# Mutations in an antibody Fv modelled against a bacterial VRR-NUC protein

The target was a bacterial VRR-NUC domain-containing protein, of which this sequence may represent a single domain. The site comprised a strand, adjoining loops and parts of the neighbouring helices. All structures and outcomes reflect a computational model's view of the interface rather than laboratory measurement.

Target sequence: MTPEGKVKKQVKKILDDIGAYHFSPMTAGFGRSGVPDIIACVKGKFIGIECKAGKNEPTLLQKHNMKLINQSGGLSIVVNESNIEALLTLVKEI

Starting Fv: VH: EVQLQQSGPELVKPGASVKMSCKASGYDFTWSLMNWVKQSHGKSLEWIGRIVVVVSGTFYNQKFKGKATLTVDKSSRTAHMELRSLTSADSALYFCVRQDLNGQPVLDYWGQGTTVTVSS VL: DILLTQSPAILSVSPGERVSFSCRASQSVEGFLHWYQQRTNGSPRLVIKYADDLESGIPSRFSGSGSGTDFTLSINSVESEDIADYYCQQDGGGIVTFGGGTKLEIK

Backbone model:
Amino acid sequence: MTPEGKVKKQVKKILDDIGAYHFSPMTAGFGRSGVPDIIACVKGKFIGIECKAGKNEPTLLQKHNMKLINQSGGLSIVVNESNIEALLTLVKEI
Amino acid sequence: EVQLQQSGPELVKPGASVKMSCKASGYDFTWSLMNWVKQSHGKSLEWIGRIVVVVSGTFYNQKFKGKATLTVDKSSRTAHMELRSLTSADSALYFCVRQDLNGQPVLDYWGQGTTVTVSS
Amino acid sequence: DILLTQSPAILSVSPGERVSFSCRASQSVEGFLHWYQQRTNGSPRLVIKYADDLESGIPSRFSGSGSGTDFTLSINSVESEDIADYYCQQDGGGIVTFGGGTKLEIK
Repeated sequence: MTPEGKVKKQVKKILDDIGAYHFSPMTAGFGRSGVPDIIACVKGKFIGIECKAGKNEPTLLQKHNMKLINQSGGLSIVVNESNIEALLTLVKEI
Repeated sequence: EVQLQQSGPELVKPGASVKMSCKASGYDFTWSLMNWVKQSHGKSLEWIGRIVVVVSGTFYNQKFKGKATLTVDKSSRTAHMELRSLTSADSALYFCVRQDLNGQPVLDYWGQGTTVTVSS
Repeated sequence: DILLTQSPAILSVSPGERVSFSCRASQSVEGFLHWYQQRTNGSPRLVIKYADDLESGIPSRFSGSGSGTDFTLSINSVESEDIADYYCQQDGGGIVTFGGGTKLEIK
């Protein structure tokens, strides 16, 4: 399992534990590019979660999509190994 | 460009409370976290806690639960920390420190600090 | 909590010399270790993030290395403006802790 895959698995467990609907967007070359790794609905709120390993940064396209989510009234977060607790805080306090 | 402007020094008596502020500019305050750090005697750094601005959600170092309260005012782009039941052990320099919610989660910008002096 | 031990407490070197700062973690923090510079009467300033990644605006004479439990900050050729206290910080478990610091003095 890749380091990013480990982060993604931890995120999915958190979402499962709170009963959130979530999925991992997949494209066949025709969908929107740079979408978050996980899309979740938590207490009616759209949340985009970008999972990264270590120091890896979101791409410019990923940053653009997060901005669009935020502007539309949704939430977005970049998660690596160091801030899993920040995700917990975010979803608990919605 | 990024600026964190903290409120001025506080001289207070034991048992009192103090509330300090940290005004942010030059970045997207709503899509960030604000951390607070205590520095004792110009040396020891201790993390107090953080607040996720968009939801005003807090997470505290257990040592500071009951001592510190973190809040934010999104409209004025200002974070606050209140310290209660002050003792001489609370005399220190207190920093606010930015962390990005939509980027690398690192403590990358520090305010100038607020000095709290507790004297009898 | 993860204890970060910095040694030595004071480094005293001549201008132009190479200097290295040590930070040891009580358990692995993987690559989630960061370095800060604090000049007298100043605020901490991020120098190195994620063990070895130089922060934008920091002179290239600064470098970082290490992973797991043993980390090093190095200054290739010390300049007078580098007189400061240096701190390591970890956040690998979501709880933030700092080392006790190392003071750099220039002879």

HC and LC denote the antibody's heavy and light chains, each numbered sequentially. Every variant was built on, and compared with, the working design, meaning the best found up to that point.

## HC G57N + G103Y

HC G57 in CDR-H2 grazed target T89 and E93, and HC G103 in CDR-H3 grazed target P58 and V78. Together, G57N + G103Y greatly reduced predicted target engagement and were discarded. No reliable pose emerged. Either glycine's position may have lacked room for a side chain.

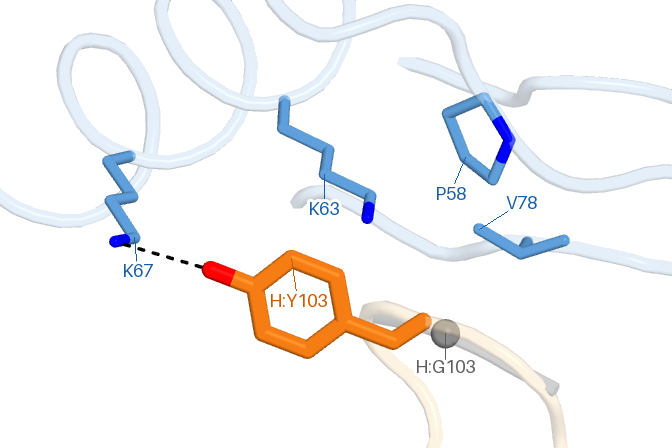
HC G103Y near target P58, K63, K67 and V78, with the old side chain gray, the new one orange and target residues blue. Throughout, dashed lines are the polar contacts of just the one model drawn; the discussion ignores those that don't recur across predictions.

## HC R50K + G57L

HC R50 in CDR-H2 formed a salt bridge with target E85, while HC G57 lay near target T89 and E93. With the working design as baseline, R50K + G57L sharply lowered predicted affinity and was dropped. The binding mode became uncertain. Lysine's shorter reach or leucine's bulk could have been responsible.

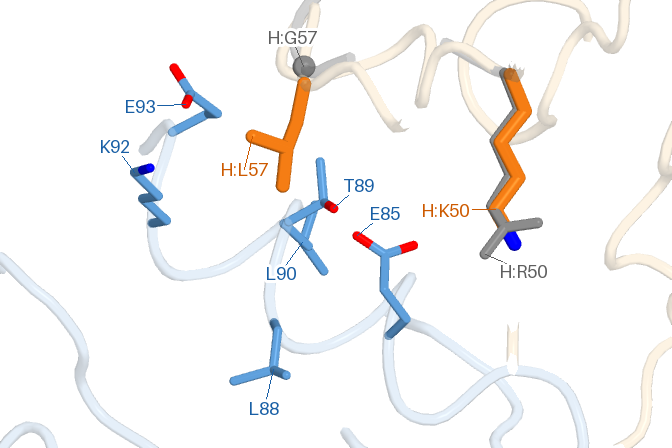
HC R50K + G57L overlaid on the earlier pose, near target E85, T89 and E93.

## LC G31D

LC G31 in CDR-L1 had no consistent target contact. For the G31D variant, predicted affinity fell steeply, and glycine was kept. The complex could not be placed reliably, and the contacts offered no explanation.

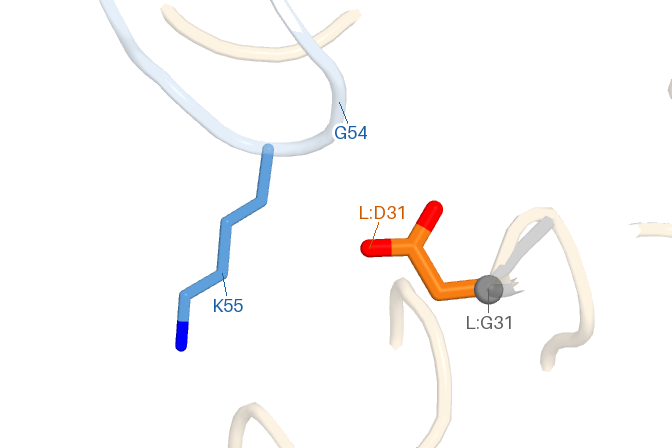
LC G31D overlaid on the earlier pose, near target G54 and K55.

## HC V52N

HC V52 in CDR-H2 rested against target T89. The predicted effect of V52N was a large loss of engagement, so it was rejected. No dependable pose remained, possibly because a polar amide suited this helix face less well than a nonpolar side chain.

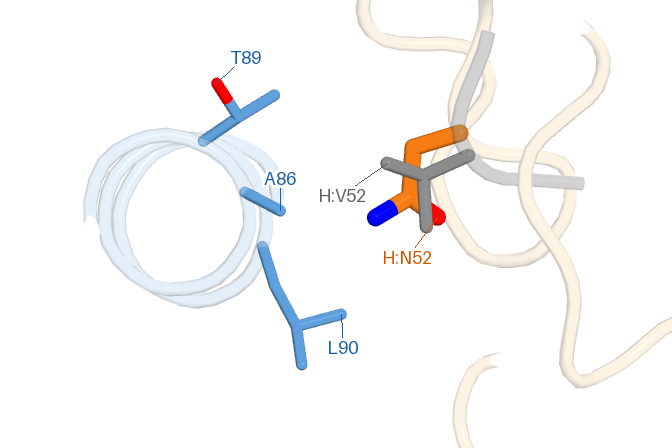
HC V52N near target A86, T89 and L90.

## HC V54A + G57Q

HC V54 in CDR-H2 lay against target L75, and HC G57 skirted target T89 and E93. Against the baseline, V54A + G57Q greatly lowered predicted affinity and was set aside. The pose was unresolved. Lost hydrophobic contact at HC 54 and crowding at HC 57 were both plausible causes.

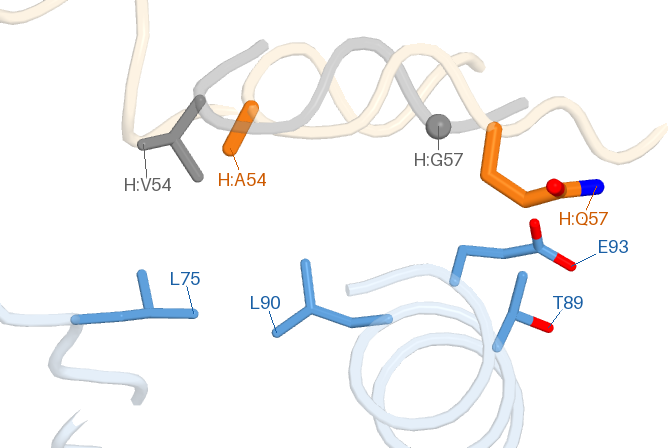
HC V54A + G57Q near target L75, T89, L90 and E93.

## HC Q99Y

HC Q99 in CDR-H3 made marginal contact with target N83. For the Q99Y variant, predicted affinity dropped sharply, and glutamine stayed. The model settled on no clear pose, perhaps because the aromatic ring did not fit.

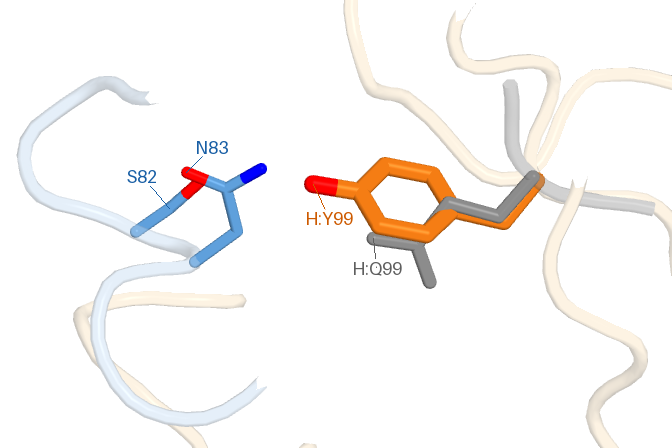
HC Q99Y overlaid on the earlier pose, near target S82 and N83.

## HC G57D

HC G57, lightly touching target T89 and E93, was next mutated alone. G57D greatly reduced predicted engagement and was discarded. No reliable pose was found. Repulsion from target E93 was possible, but the neutral replacements had also fared poorly, albeit in paired mutations. A need for glycine's small size or flexibility would fit them all.

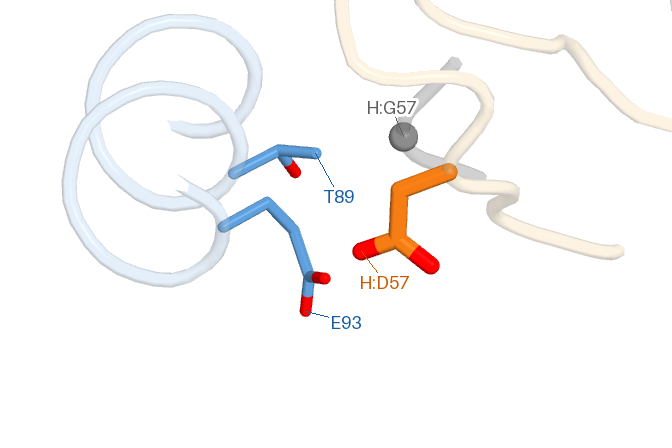
HC G57D near target T89 and E93.

## HC V54L

HC V54 made hydrophobic contact with target L75. Relative to the working design, V54L lowered predicted affinity by a wide margin and was not kept. The binding mode was poorly defined. Since leucine is also nonpolar, valine's size and branching probably mattered, consistent with the earlier alanine-containing variant.

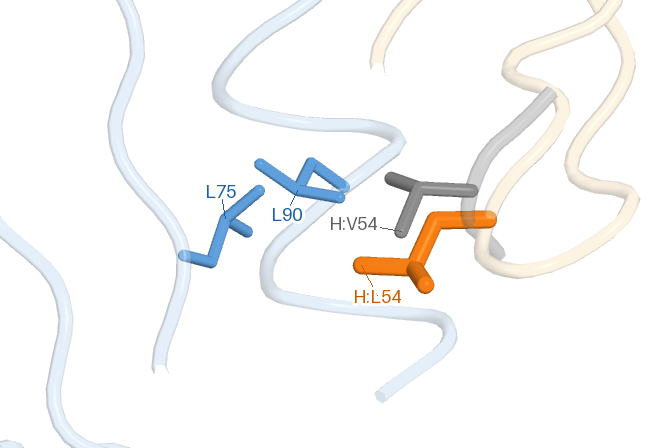
HC V54L near target L75 and L90.

## HC F59Q + L101T

HC F59 in CDR-H2 covered target E85. HC L101 in CDR-H3 leaned on target I77 and formed a backbone hydrogen bond with target V78. For the F59Q + L101T variant, predicted affinity fell steeply, and both original residues stayed. No trustworthy pose resulted. Each mutation removed nonpolar surface, a likely cost that could not be apportioned between them.

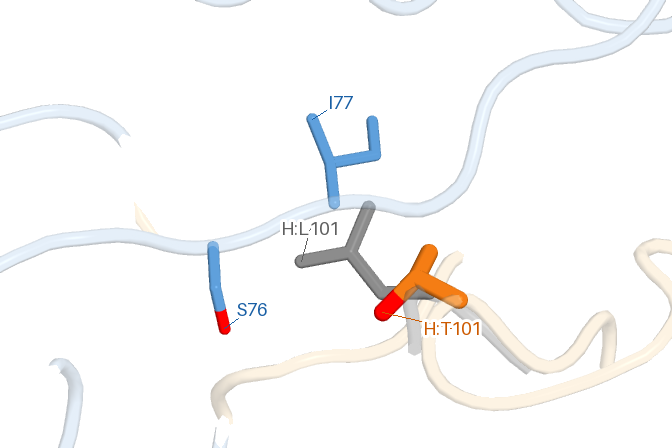
HC L101T near target S76 and I77.

## HC V55H

HC V55 in CDR-H2 sat against target L90 and E93. Predicted engagement was greatly reduced by V55H, which was rejected. The pose became uncertain, suggesting that a larger, polar ring fitted poorly against the target helix.

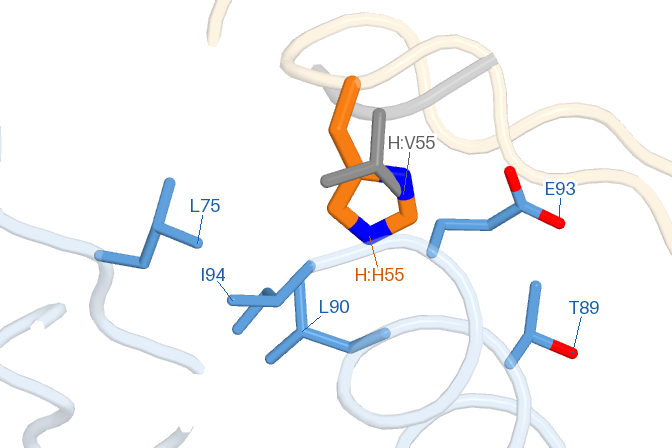
HC V55H near target L75, T89, L90, E93 and I94.

## HC F59I + LC Y50M

HC F59 contacted target E85. LC Y50 in CDR-L2 lay across target G54 and K55 and hydrogen-bonded to target N80. Against the baseline, the pair sharply lowered predicted affinity and was dropped. No convincing pose remained. Both aromatic rings and the tyrosine hydroxyl were removed, and any of these losses might have mattered.

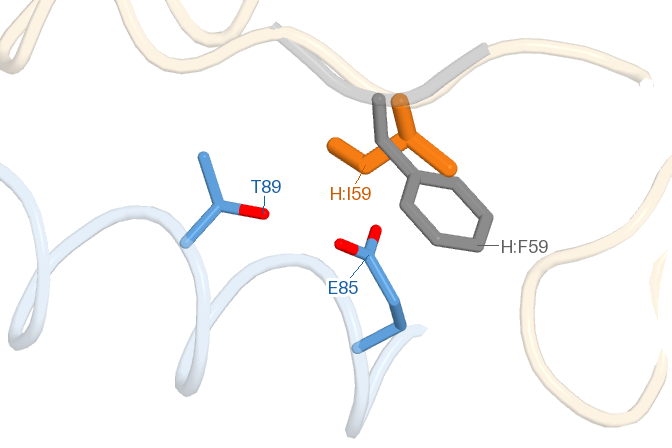
HC F59I overlaid on the earlier pose, near target E85 and T89.

## LC G92Y

LC G92 in CDR-L3 made no persistent target contact. For the G92Y variant, predicted affinity rose, and it became the working design. The tyrosine settled against target E81, and neighbouring LC G93 gained a backbone hydrogen bond to the same residue. The ring probably filled unused space and may have steadied the loop.

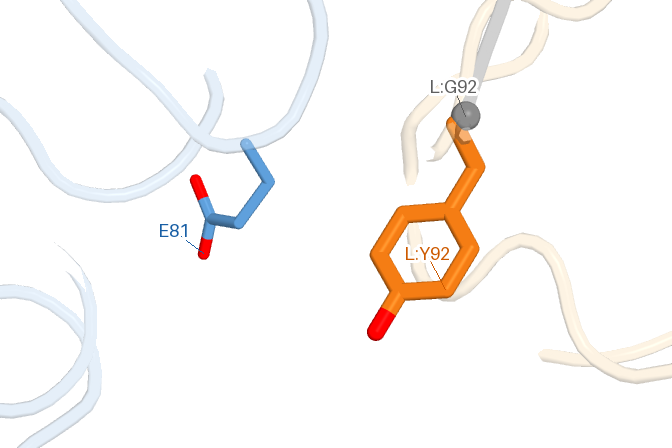
LC G92Y near target E81.

## LC G93W

LC G93 in CDR-L3 hydrogen-bonded to target E81, backbone to backbone. G93W left predicted engagement comparable to that of the working design and was not adopted. Tryptophan preserved the bond and contacted target Q10, E81 and I84, but a salt bridge between framework residue LC K49 and target E57 disappeared. The gain and loss may have offset each other.

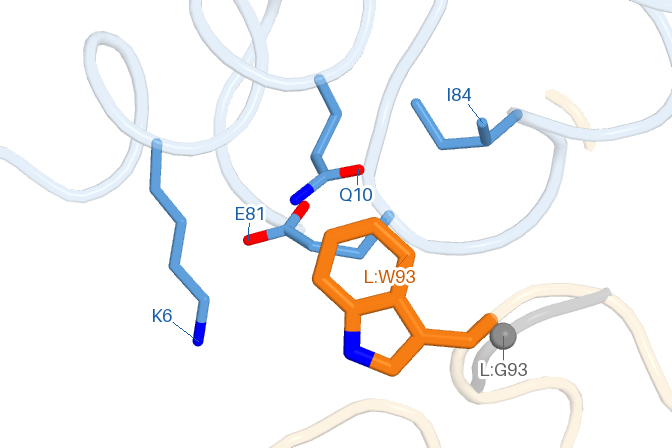
LC G93W near target K6, Q10, E81 and I84.

## HC P105Y

HC P105 in CDR-H3 nestled against target N80 and N83. With the working design as baseline, P105Y greatly lowered predicted affinity, and proline was retained. The variant lacked a reliable pose. Tyrosine may have crowded the target loop or removed a useful backbone constraint.

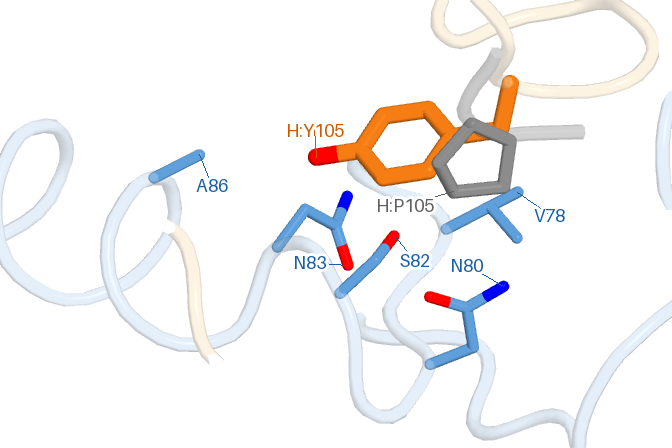
HC P105Y overlaid on the earlier pose, near target V78, N80, S82, N83 and A86.

## LC E30R

LC E30 in CDR-L1 placed a negative charge near target E81, itself negative. For the E30R variant, predicted affinity increased, and the mutation joined LC G92Y in the working design. Arginine only brushed target E81, and the salt bridge from LC K49 to target E57 was lost. Relief of charge repulsion therefore seemed the likeliest benefit.

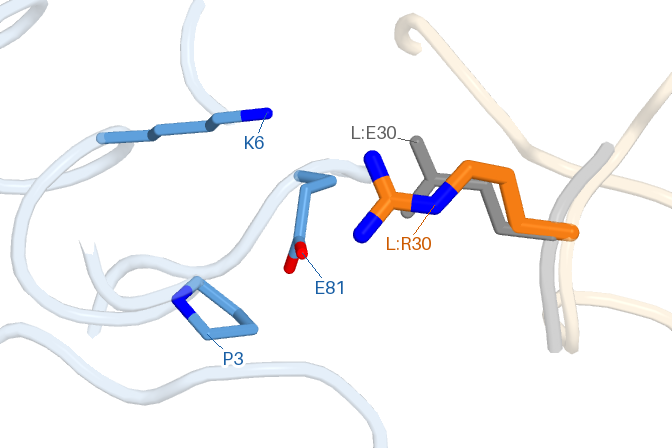
LC E30R near target P3, K6 and E81.

## HC V52I

HC V52 contacted target T89. Predicted engagement with V52I was about unchanged, so valine stayed. Isoleucine reached target A86 and L90 as well as T89, and HC N102 gained packing against target S76. Taken with V52N, this suggested that the position needed nonpolar character but gained little from extra size.

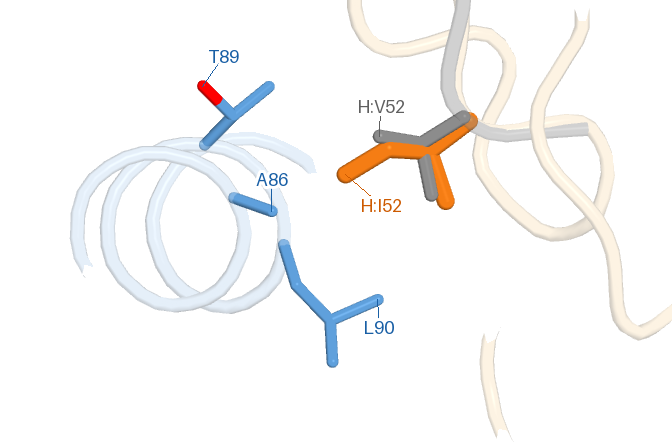
HC V52I near target A86, T89 and L90.

## LC Y50R

LC Y50 packed against target G54 and K55 and hydrogen-bonded to target N80. Against the baseline, Y50R sharply lowered predicted affinity and was rejected. Arginine still touched target K55 but lost the G54 and N80 contacts. Like the earlier methionine, it probably could not replace the ring and hydroxyl, and its positive charge beside a lysine may have added a penalty.

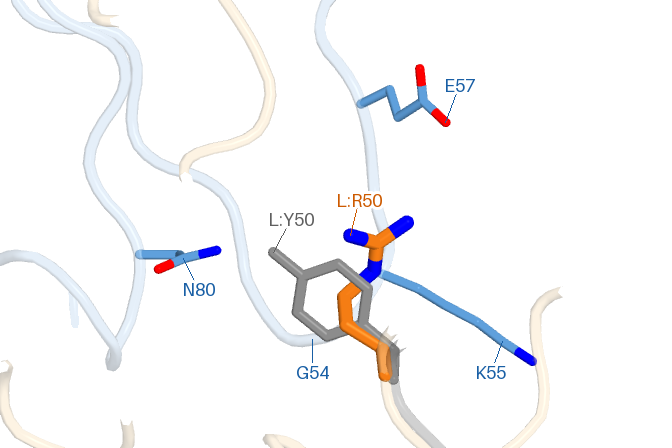
LC Y50R near target G54, K55, E57 and N80.

## LC D91N + V96P

In CDR-L3, LC D91 rested on target S82, while LC V96 had no regular target contact. For the D91N + V96P variant, predicted affinity rose, and both mutations were carried forward.

Asparagine kept the S82 contact, and proline remained off the target. Elsewhere, HC R50 gained a hydrogen bond to target T89, HC N102 packed against target S76, and LC K49 regained its salt bridge with target E57. Backbone hydrogen bonds from LC G93 and G94 to target E81 and S82, respectively, were lost. Removing a negative charge near an acidic loop or reshaping CDR-L3 may have helped, but neither mutation was tested alone.

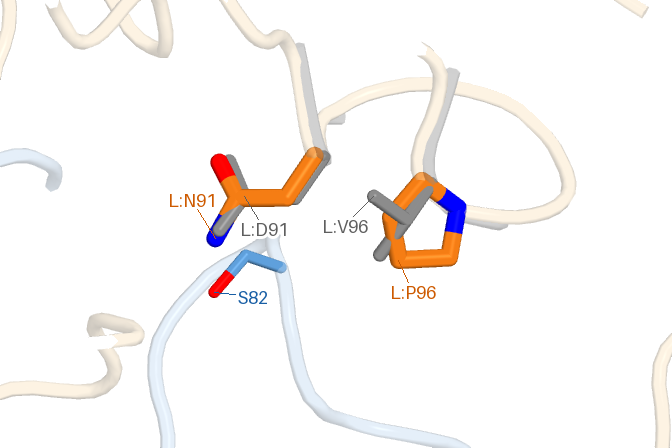
LC D91N + V96P near target S82.

## Final design

The best design overall carried LC E30R + D91N + G92Y + V96P and an unchanged HC. It was predicted to bind far better than the starting Fv, with a confidently modelled interface in which LC R30 formed a salt bridge with target E81.

Final Fv: VH: EVQLQQSGPELVKPGASVKMSCKASGYDFTWSLMNWVKQSHGKSLEWIGRIVVVVSGTFYNQKFKGKATLTVDKSSRTAHMELRSLTSADSALYFCVRQDLNGQPVLDYWGQGTTVTVSS VL: DILLTQSPAILSVSPGERVSFSCRASQSVRGFLHWYQQRTNGSPRLVIKYADDLESGIPSRFSGSGSGTDFTLSINSVESEDIADYYCQQNYGGIPTFGGGTKLEIK

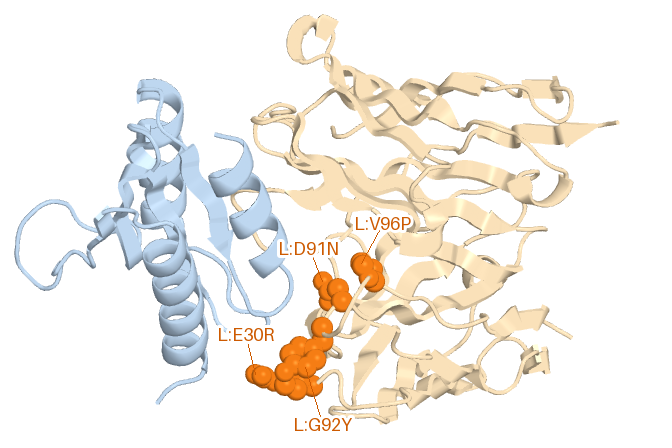
The final complex, with the target pale blue, the Fv pale orange and mutated side chains as orange spheres.

## What the target asked of a binder

Along the target strand and helices, the predictions favored the existing HC contacts. Compact nonpolar residues suited CDR-H2: valine or isoleucine at HC 52 against target T89, valine at HC 54 against target L75, and valine at HC 55 against target L90 and E93. Glycine was preferred at HC 57 and proline at HC 105. HC R50, F59 and L101 also carried contacts, though they were mutated only in pairs. HC W31, N102 and Q104 and LC F32 lined the interface but went untested.

At the target loops, the predictions favored tyrosine at LC 50 for target G54, K55 and N80, flanked by the salt bridges of LC K49 and D52. Around target E81 and S82, they favored arginine at LC 30, tyrosine at LC 92, and asparagine at LC 91 together with proline at LC 96.

The predictions argued against negative charge beside target E81, aspartate at LC 31, polar replacements for the CDR-H2 valines, and added bulk at HC 54, 57, 99 or 105. Extra contact alone, as at HC 52 and LC 93, did not ensure higher predicted affinity.